Side-chain swaps in a nanobody against a putative ABC transporter ATP-binding protein

The target was a putative bacterial ABC transporter ATP-binding protein.

Target sequence: MQSHSSQDGVYPVVEPNAQGIVINNGSLQFADADAPLFSQLNLTFKQGSWSSVLGKSGCGKTSLLRLMAGLLPNNVHWSGTIHSSFANPLSESIAYMAQQDLLMPWLTVIDNVCFSDRFASTKLTKAQQAQRKQQASVLLVKLGLSGQEQVYPRQLSGGMKQRVALARTLMQDKPIVLMDEPFSALDAVTRYRLQDLACEMLAGKTVVLITHDPQEALRLSNRIYLMQSSESVETVAVPVGDAPRLISAEMAQLQQSIIEQLGGRGE

Starting nanobody, numbered sequentially along the chain: QLQLVESGGGLVQAGGSMRLSCAASGSFATVFSGWHRQAPGKQRELVAAIYLGITAYDDSVKGRFTISRDNTKNTVYLQMNSLKVEDTAVYYCARLVLDGSDSYWYWGQGTQVTVSS

Here is the predicted structure of the unmutated complex.
Amino acid sequence: MQSHSSQDGVYPVVEPNAQGIVINNGSLQFADADAPLFSQLNLTFKQGSWSSVLGKSGCGKTSLLRLMAGLLPNNVHWSGTIHSSFANPLSESIAYMAQQDLLMPWLTVIDNVCFSDRFASTKLTKAQQAQRKQQASVLLVKLGLSGQEQVYPRQLSGGMKQRVALARTLMQDKPIVLMDEPFSALDAVTRYRLQDLACEMLAGKTVVLITHDPQEALRLSNRIYLMQSSESVETVAVPVGDAPRLISAEMAQLQQSIIEQLGGRGE
Amino acid sequence: QLQLVESGGGLVQAGGSMRLSCAASGSFATVFSGWHRQAPGKQRELVAAIYLGITAYDDSVKGRFTISRDNTKNTVYLQMNSLKVEDTAVYYCARLVLDGSDSYWYWGQGTQVTVSS
Repeated sequence: MQSHSSQDGVYPVVEPNAQGIVINNGSLQFADADAPLFSQLNLTFKQGSWSSVLGKSGCGKTSLLRLMAGLLPNNVHWSGTIHSSFANPLSESIAYMAQQDLLMPWLTVIDNVCFSDRFASTKLTKAQQAQRKQQASVLLVKLGLSGQEQVYPRQLSGGMKQRVALARTLMQDKPIVLMDEPFSALDAVTRYRLQDLACEMLAGKTVVLITHDPQEALRLSNRIYLMQSSESVETVAVPVGDAPRLISAEMAQLQQSIIEQLGGRGE
Repeated sequence: QLQLVESGGGLVQAGGSMRLSCAASGSFATVFSGWHRQAPGKQRELVAAIYLGITAYDDSVKGRFTISRDNTKNTVYLQMNSLKVEDTAVYYCARLVLDGSDSYWYWGQGTQVTVSS
């Protein structure tokens, strides 16, 4: 019997549970690789909370998000289990923000931001469409992109494209949001402010954040994972209190501890 | 290194059905798979797409056309039902793929669909 679906051996069969997304003994290997990209991966992305994944490049963080979003190529093999409290296929419950902006070059900024409205199972009325564009316009102002609604991606800087991609992600109404370094191209003040905005807009959602910035993870996350090798994942203590957190002495100490666990000092 | 091969076009009677296929060589993460069409004297327009896992349709084809993907065959399909004469066009498949830190657009060569009255 042949398998013909996206649930083929490329992508895991997701089993129900009430905890969010739980990965047990996950292993992922590209067909032309000598060894798995990662193995014995154990992670929980708790429902209604933020989880961050930090770690060294090449340990499979991006591939893990792409696996969950159904975006890996067909030359991968998965083993292990995934349990989820979300509807199958898991990818249909996900808004995914890639590290690349992935804006459609023939659409204006506002049309990129509202692109998910084309996917609504019920066609939006003209009034509903106008309301969505107004909401997107308000969001673009908050993202520092006032007046850019009718320009095209080629007219934007890299940092502006990233903010448009963030707006597109925030405008989707999905219970799971996966973001791969969503704030990396931003100056520090803008980054801080947009982290606060994302926290507000994603309240109640299940969020997975890949970041290289320990402060970002500590500011936003209920759980932090360190993926330092293909076979090790460690958890990190997070400050007490609700996200987004203010900078504190406790946060600075935890940040230093994370840097030391990653094997770096200074820089 | 990615090549897209479209197939399935041809002549069909109004009210009929047809399925287009777009097979890809290579193994890249694909974040957009879609179909555009260009009728004589008109601009190329997006017909249907799967983008970041979400399916979209132009209003003129919604309810009649279905886009789908078979990951084992690395192929994207466009099932076209209740065809109308105004659906006559050259249909182009397109993909946005990720390769390392970059992204690249690939386009097929086009396949003619002709709907007779």

All structures and binding effects described here were predicted by computation rather than measured.

Relative to the starting nanobody, which served as the first working design, Tyr51Glu/Leu98Lys/Gly100Glu greatly weakened the predicted association with the target. In CDR2, Tyr51 had lain against target Met104, Phe115 and Arg168, hydrogen bonding to that arginine and the Leu102 backbone. In CDR3, Leu98 had met target Arg66 and Gln100, and Gly100 had made a backbone hydrogen bond to Gln100. The candidate could not be placed reliably. Adding three charges at the cost of two packing side chains probably disrupted the fit.

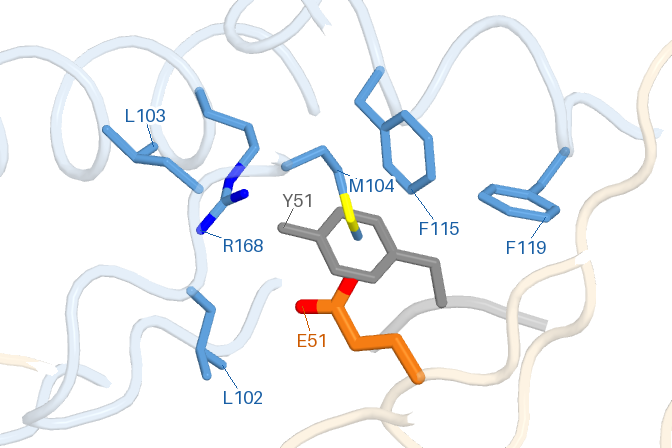
Tyr51Glu, with the old side chain in gray, the new one in orange, and target residues including Leu102, Met104, Phe115 and Arg168 in blue. Each close-up shows one of several predicted models, with close polar atoms joined by dashes; the description keeps to bonds found in a majority of the models.

The candidate carrying Thr55Asn was predicted to bind about as strongly as the working design. This CDR2 threonine had only grazed target Arg118 and Phe119, and asparagine grazed Phe119 alone, consistent with a peripheral position. The swap was not kept.

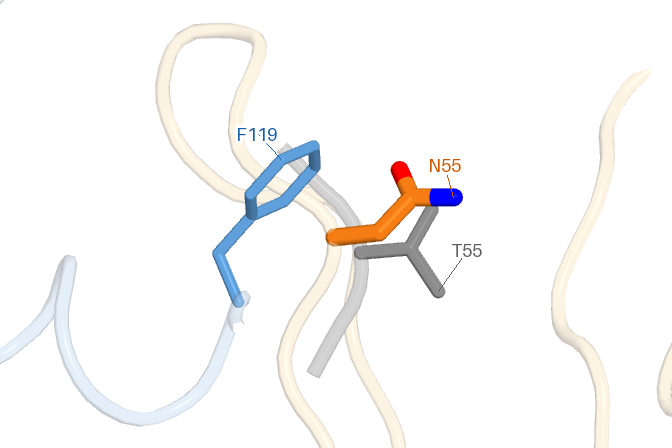
Thr55Asn beside target Phe119.

Given Phe28Tyr, the candidate was expected to surpass the working design in binding. Either CDR1 ring merely brushed target Pro73, so local contacts did not explain the gain. The pose shifted, however: binder Phe32 reached target Phe115, and binder Ala49 and Tyr51 reached target Phe119, while Tyr51 lost both hydrogen bonds and its Met104 contact. Closer packing against the two target rings may have outweighed those losses. Tyr28 was carried forward.

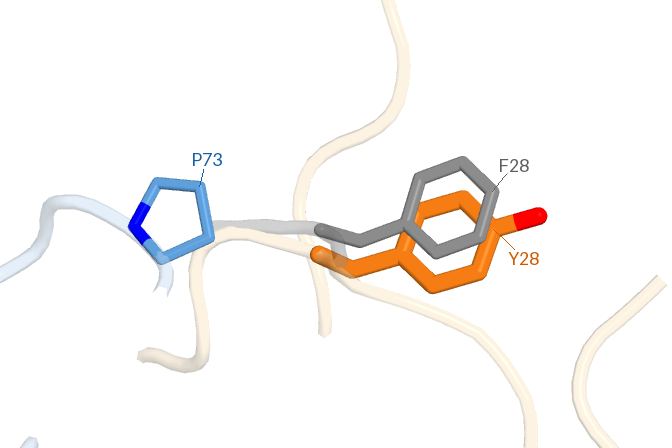
Phe28Tyr beside target Pro73.

In the model, Leu98Asp seemed to hurt binding severely. Leucine had rested against target Arg66, Gln100 and Leu102, whereas aspartate made only a salt bridge to Arg66. Binder Gly100 and Asp102 also lost backbone hydrogen bonds to target Gln100, although Ser101 gained one. The charge pair apparently could not repay the lost nonpolar packing and the cost of desolvating a carboxylate, and Leu98 stayed.

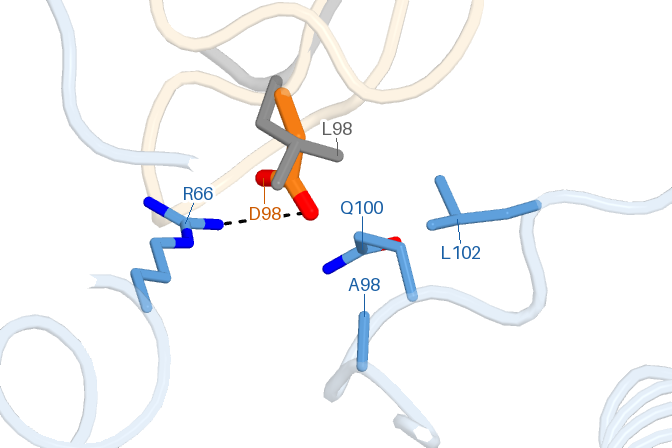
Leu98Asp with target Arg66, Gln100 and Leu102.

Tighter binding was computed for Ala56Gly. The CDR2 alanine had pressed against target Phe119, while glycine only skimmed Arg118 and Phe119, and binder Tyr51 recovered its contact with target Met104. Removing the methyl group may have let the loop settle more comfortably. Gly56 joined Tyr28 in the working design.

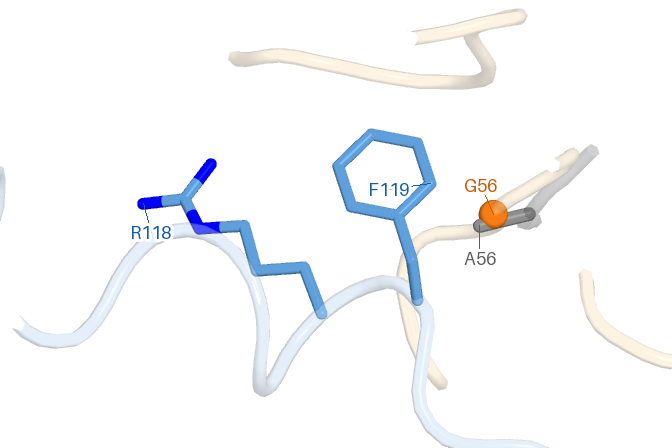
Ala56Gly with target Arg118 and Phe119.

Within the binder, the Ser103Asn swap decreased predicted affinity. Serine had contacted target Gln100, and the longer asparagine also reached target Leu102. Binder Ser101 gained a backbone hydrogen bond to Gln100, but binder Leu98 lost its contact there. The larger side chain may have unsettled CDR3, and the swap was dropped.

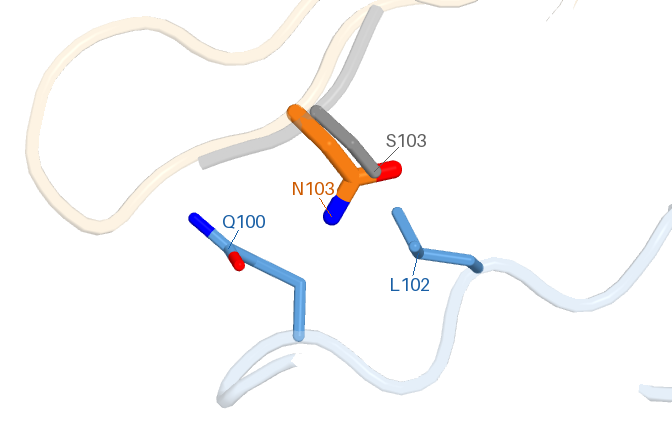
Ser103Asn with target Gln100 and Leu102.

Relative to the working design, Ala49Phe/Thr55Ile/Ser103Gly greatly weakened the modelled association. Phe49 added target Phe115 to alanine's Phe119 contact, Ile55 found no lasting partner, and Gly103 kept only a trace of serine's contact with target Gln100. Binder Leu98 again parted from Gln100. Crowding at position 49 or a looser CDR3 could have been responsible, but the effects were not separable, and none of the swaps was kept.

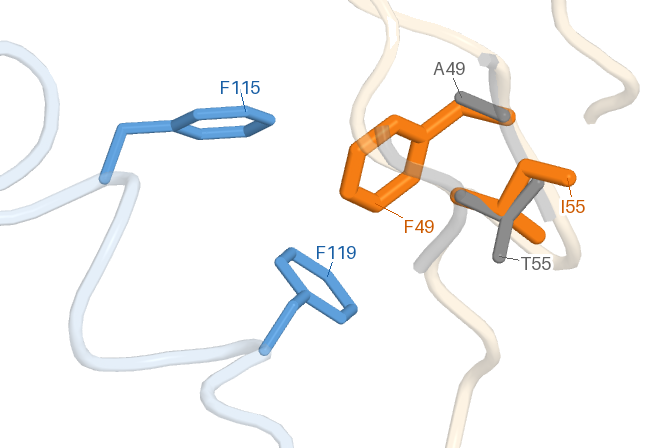
Ala49Phe/Thr55Ile with target Phe115 and Phe119.

The candidate carrying Tyr51Ile/Gly56Trp/Gly100Tyr was predicted to bind far more weakly than the working design. Ile51 held target Phe115 and Phe119 but lost Met104, and Tyr100 lacked glycine's backbone hydrogen bond to target Gln100. Trp56 lay against target Arg118 and Phe119, while binder Ala49 lost Phe119. The added bulk apparently did not make up for the contacts surrendered, and the candidate was discarded.

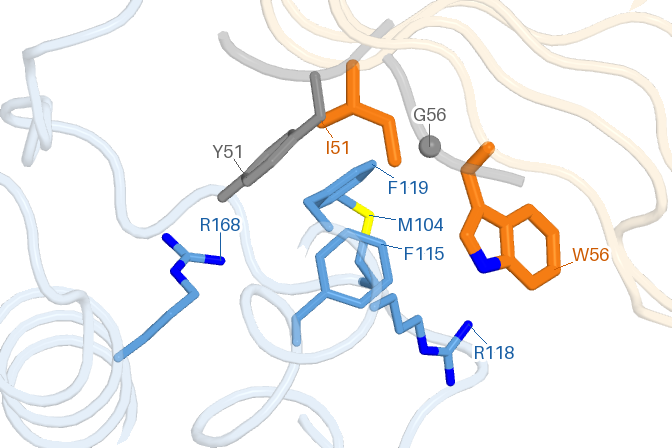
Tyr51Ile/Gly56Trp with target Met104, Phe115, Arg118 and Phe119.

Given Ser27Leu/Val31Trp/Leu96Tyr, the candidate was expected to fall far short of the working design. Leu27 gave up serine's hydrogen bond to target Asn74 and its contact with Asn75. Binder Trp31 and Tyr96 met target Leu102, just as their smaller predecessors had, while binder Leu98 and Asp102 lost their hold on target Gln100. Both the missing polar contact and crowding around Leu102 were plausible causes. The working design stood.

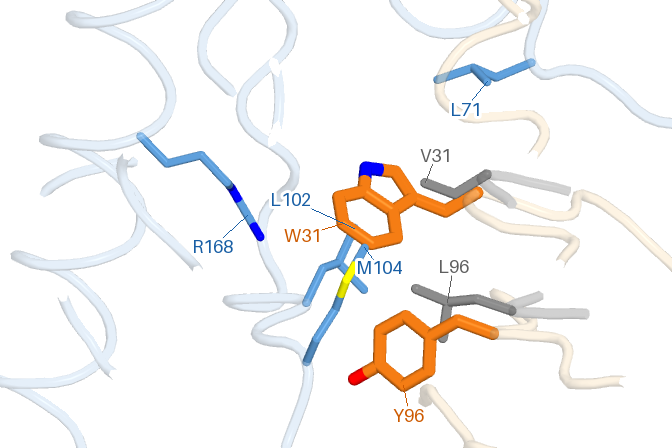
Val31Trp/Leu96Tyr with target Leu71, Leu102, Met104 and Arg168.

In the model, Ser101Asp seemed neutral for binding. Serine had made only glancing contact with target Gln100, and aspartate did the same with Gln99 and Gln100. This CDR3 side chain was probably exposed enough to tolerate a charge, and the swap was not adopted.

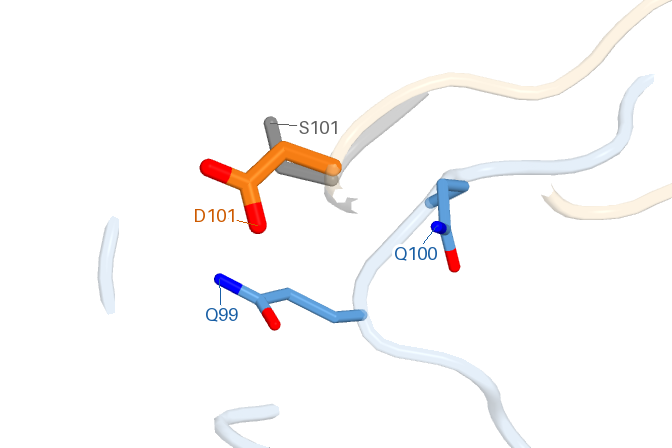
Ser101Asp with target Gln99 and Gln100.

Weaker binding was computed for Ser27Arg/Tyr51Phe/Gly100Tyr. Arg27 stayed against target Asn75 but lost the hydrogen bond to Asn74. Phe51 kept target Met104 and Phe115 while trading Phe119 for Arg168, and binder Ala49 also left Phe119. Here Tyr100 preserved the backbone bond to target Gln100, so the losses at Asn74 and Phe119 offered the likelier explanation. The candidate was set aside.

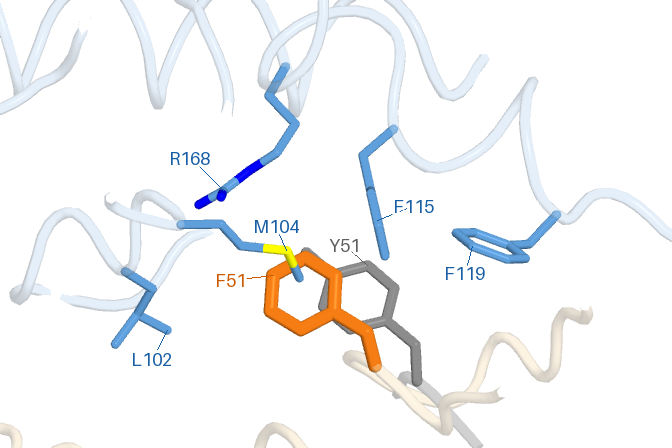
Tyr51Phe with target Met104, Phe115, Phe119 and Arg168.

Within the binder, Ala49Leu/Tyr51Trp/Asp102Leu decreased predicted affinity. Leu49 reached both target Phe115 and Phe119, but Trp51 exchanged Phe119 for Arg168. Binder Leu102 lacked aspartate's backbone hydrogen bond to target Gln100. Elsewhere, binder Asp59 lost a salt bridge to target Lys123, and binder Leu98 lost target Leu102. Enlarging two nearby CDR2 residues may have strained more distant contacts, although the CDR3 swap could also have contributed. None was retained.

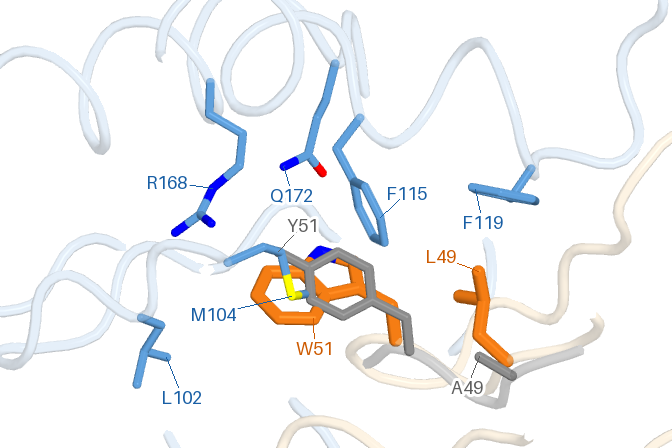
Ala49Leu/Tyr51Trp with target Met104, Phe115, Phe119 and Arg168.

Relative to the working design, Leu52Phe/Ile54Arg/Gly56Ser strengthened the predicted association. Phe52 kept leucine's contact with target Leu71 and added target Tyr96. Ser56 fitted against target Arg118 and Phe119 and hydrogen bonded to the Arg118 backbone. Arg54 lay on Phe119 as isoleucine had, though it brought a like charge near target Lys174. Binder Phe32 also gained target Trp106. The added aromatic packing and hydrogen bond may have outweighed any repulsion, but no swap was tested alone. All three entered the working design.

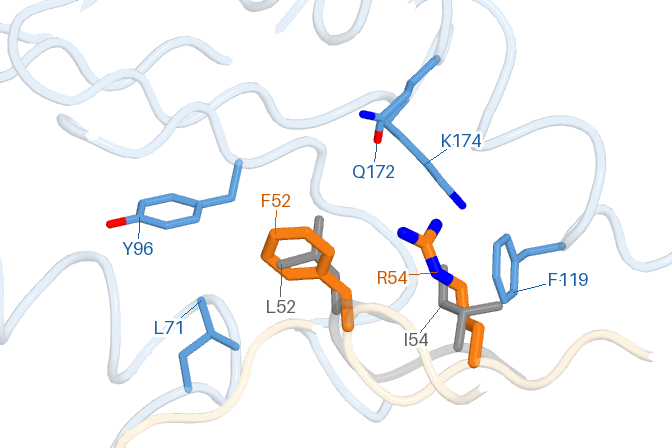
Leu52Phe/Ile54Arg with target Leu71, Tyr96, Phe119 and Lys174.

In the model, Trp105Ser seemed to leave binding about the same. The CDR3 tryptophan had covered target Met104, Pro105 and Trp106, while serine met only Pro105. Binder Leu98 regained target Gln100, but the contacts did not fully explain why so large a ring was dispensable. Trp105 remained in place.

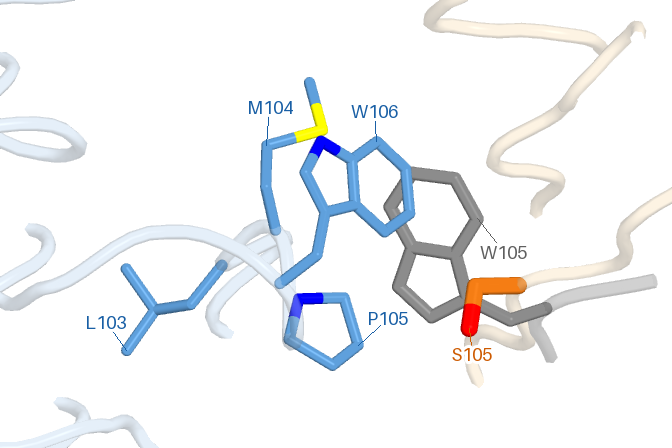
Trp105Ser with target Met104, Pro105 and Trp106.

Essentially unaltered binding was computed for Arg54Asn/Thr55Leu/Trp105Leu. Asn54 kept the contact with target Phe119 without placing a charge near Lys174, and Leu55 only brushed target Arg118 and Phe119. Leu105 retained target Pro105 and Trp106 but lost Met104, which binder Leu96 picked up. Small gains and losses may have cancelled, and the working design was unchanged.

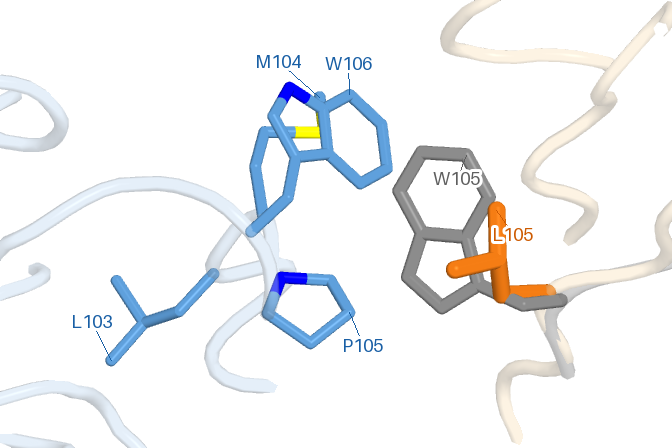
Trp105Leu with target Met104, Pro105 and Trp106.

The best design overall differed from the start by Phe28Tyr/Leu52Phe/Ile54Arg/Ala56Ser. It was predicted to bind far better than the starting nanobody, with a confidently modelled interface.

Final sequence: QLQLVESGGGLVQAGGSMRLSCAASGSYATVFSGWHRQAPGKQRELVAAIYFGRTSYDDSVKGRFTISRDNTKNTVYLQMNSLKVEDTAVYYCARLVLDGSDSYWYWGQGTQVTVSS

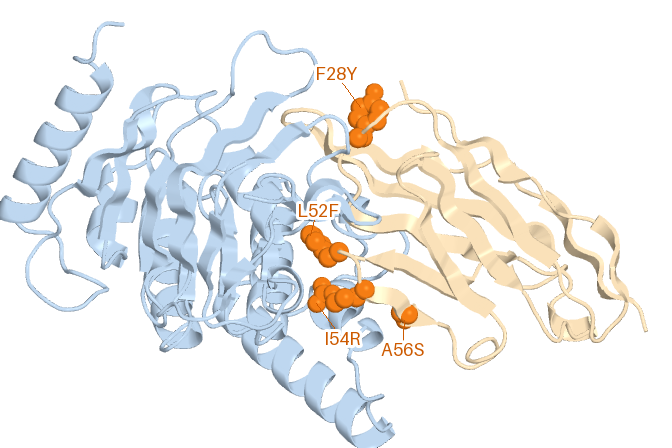
The whole final complex, with the target in pale blue, the binder in pale orange and the side chains that differ from the start as orange spheres.

Overall, the predictions favored a binder that covered the target's nonpolar Leu102, Met104, Trp106, Phe115 and Phe119. The best design did so with aromatic Phe32 and Tyr51, small Ala49, and aliphatic Val31, Leu96 and Leu98. Tyrosine was preferred to phenylalanine at position 28. Position 56 suited glycine or, in combination with Phe52 and Arg54, a serine able to bond to the target Arg118 backbone. Polar contacts completed the modelled interface: the CDR3 backbone bonded to target Gln100, and framework Asp59 and Arg69 paired with target Lys123 and Asp8, respectively. Binder positions 55, 101 and 105 each tolerated a single swap.

The predictions argued against aspartate at binder position 98, even with a salt bridge available, and against asparagine at 103. With less certainty, because these swaps came in groups, they also disfavored replacing Ser27, Tyr51 or Gly100 and enlarging the side chains at positions 31, 49 and 96.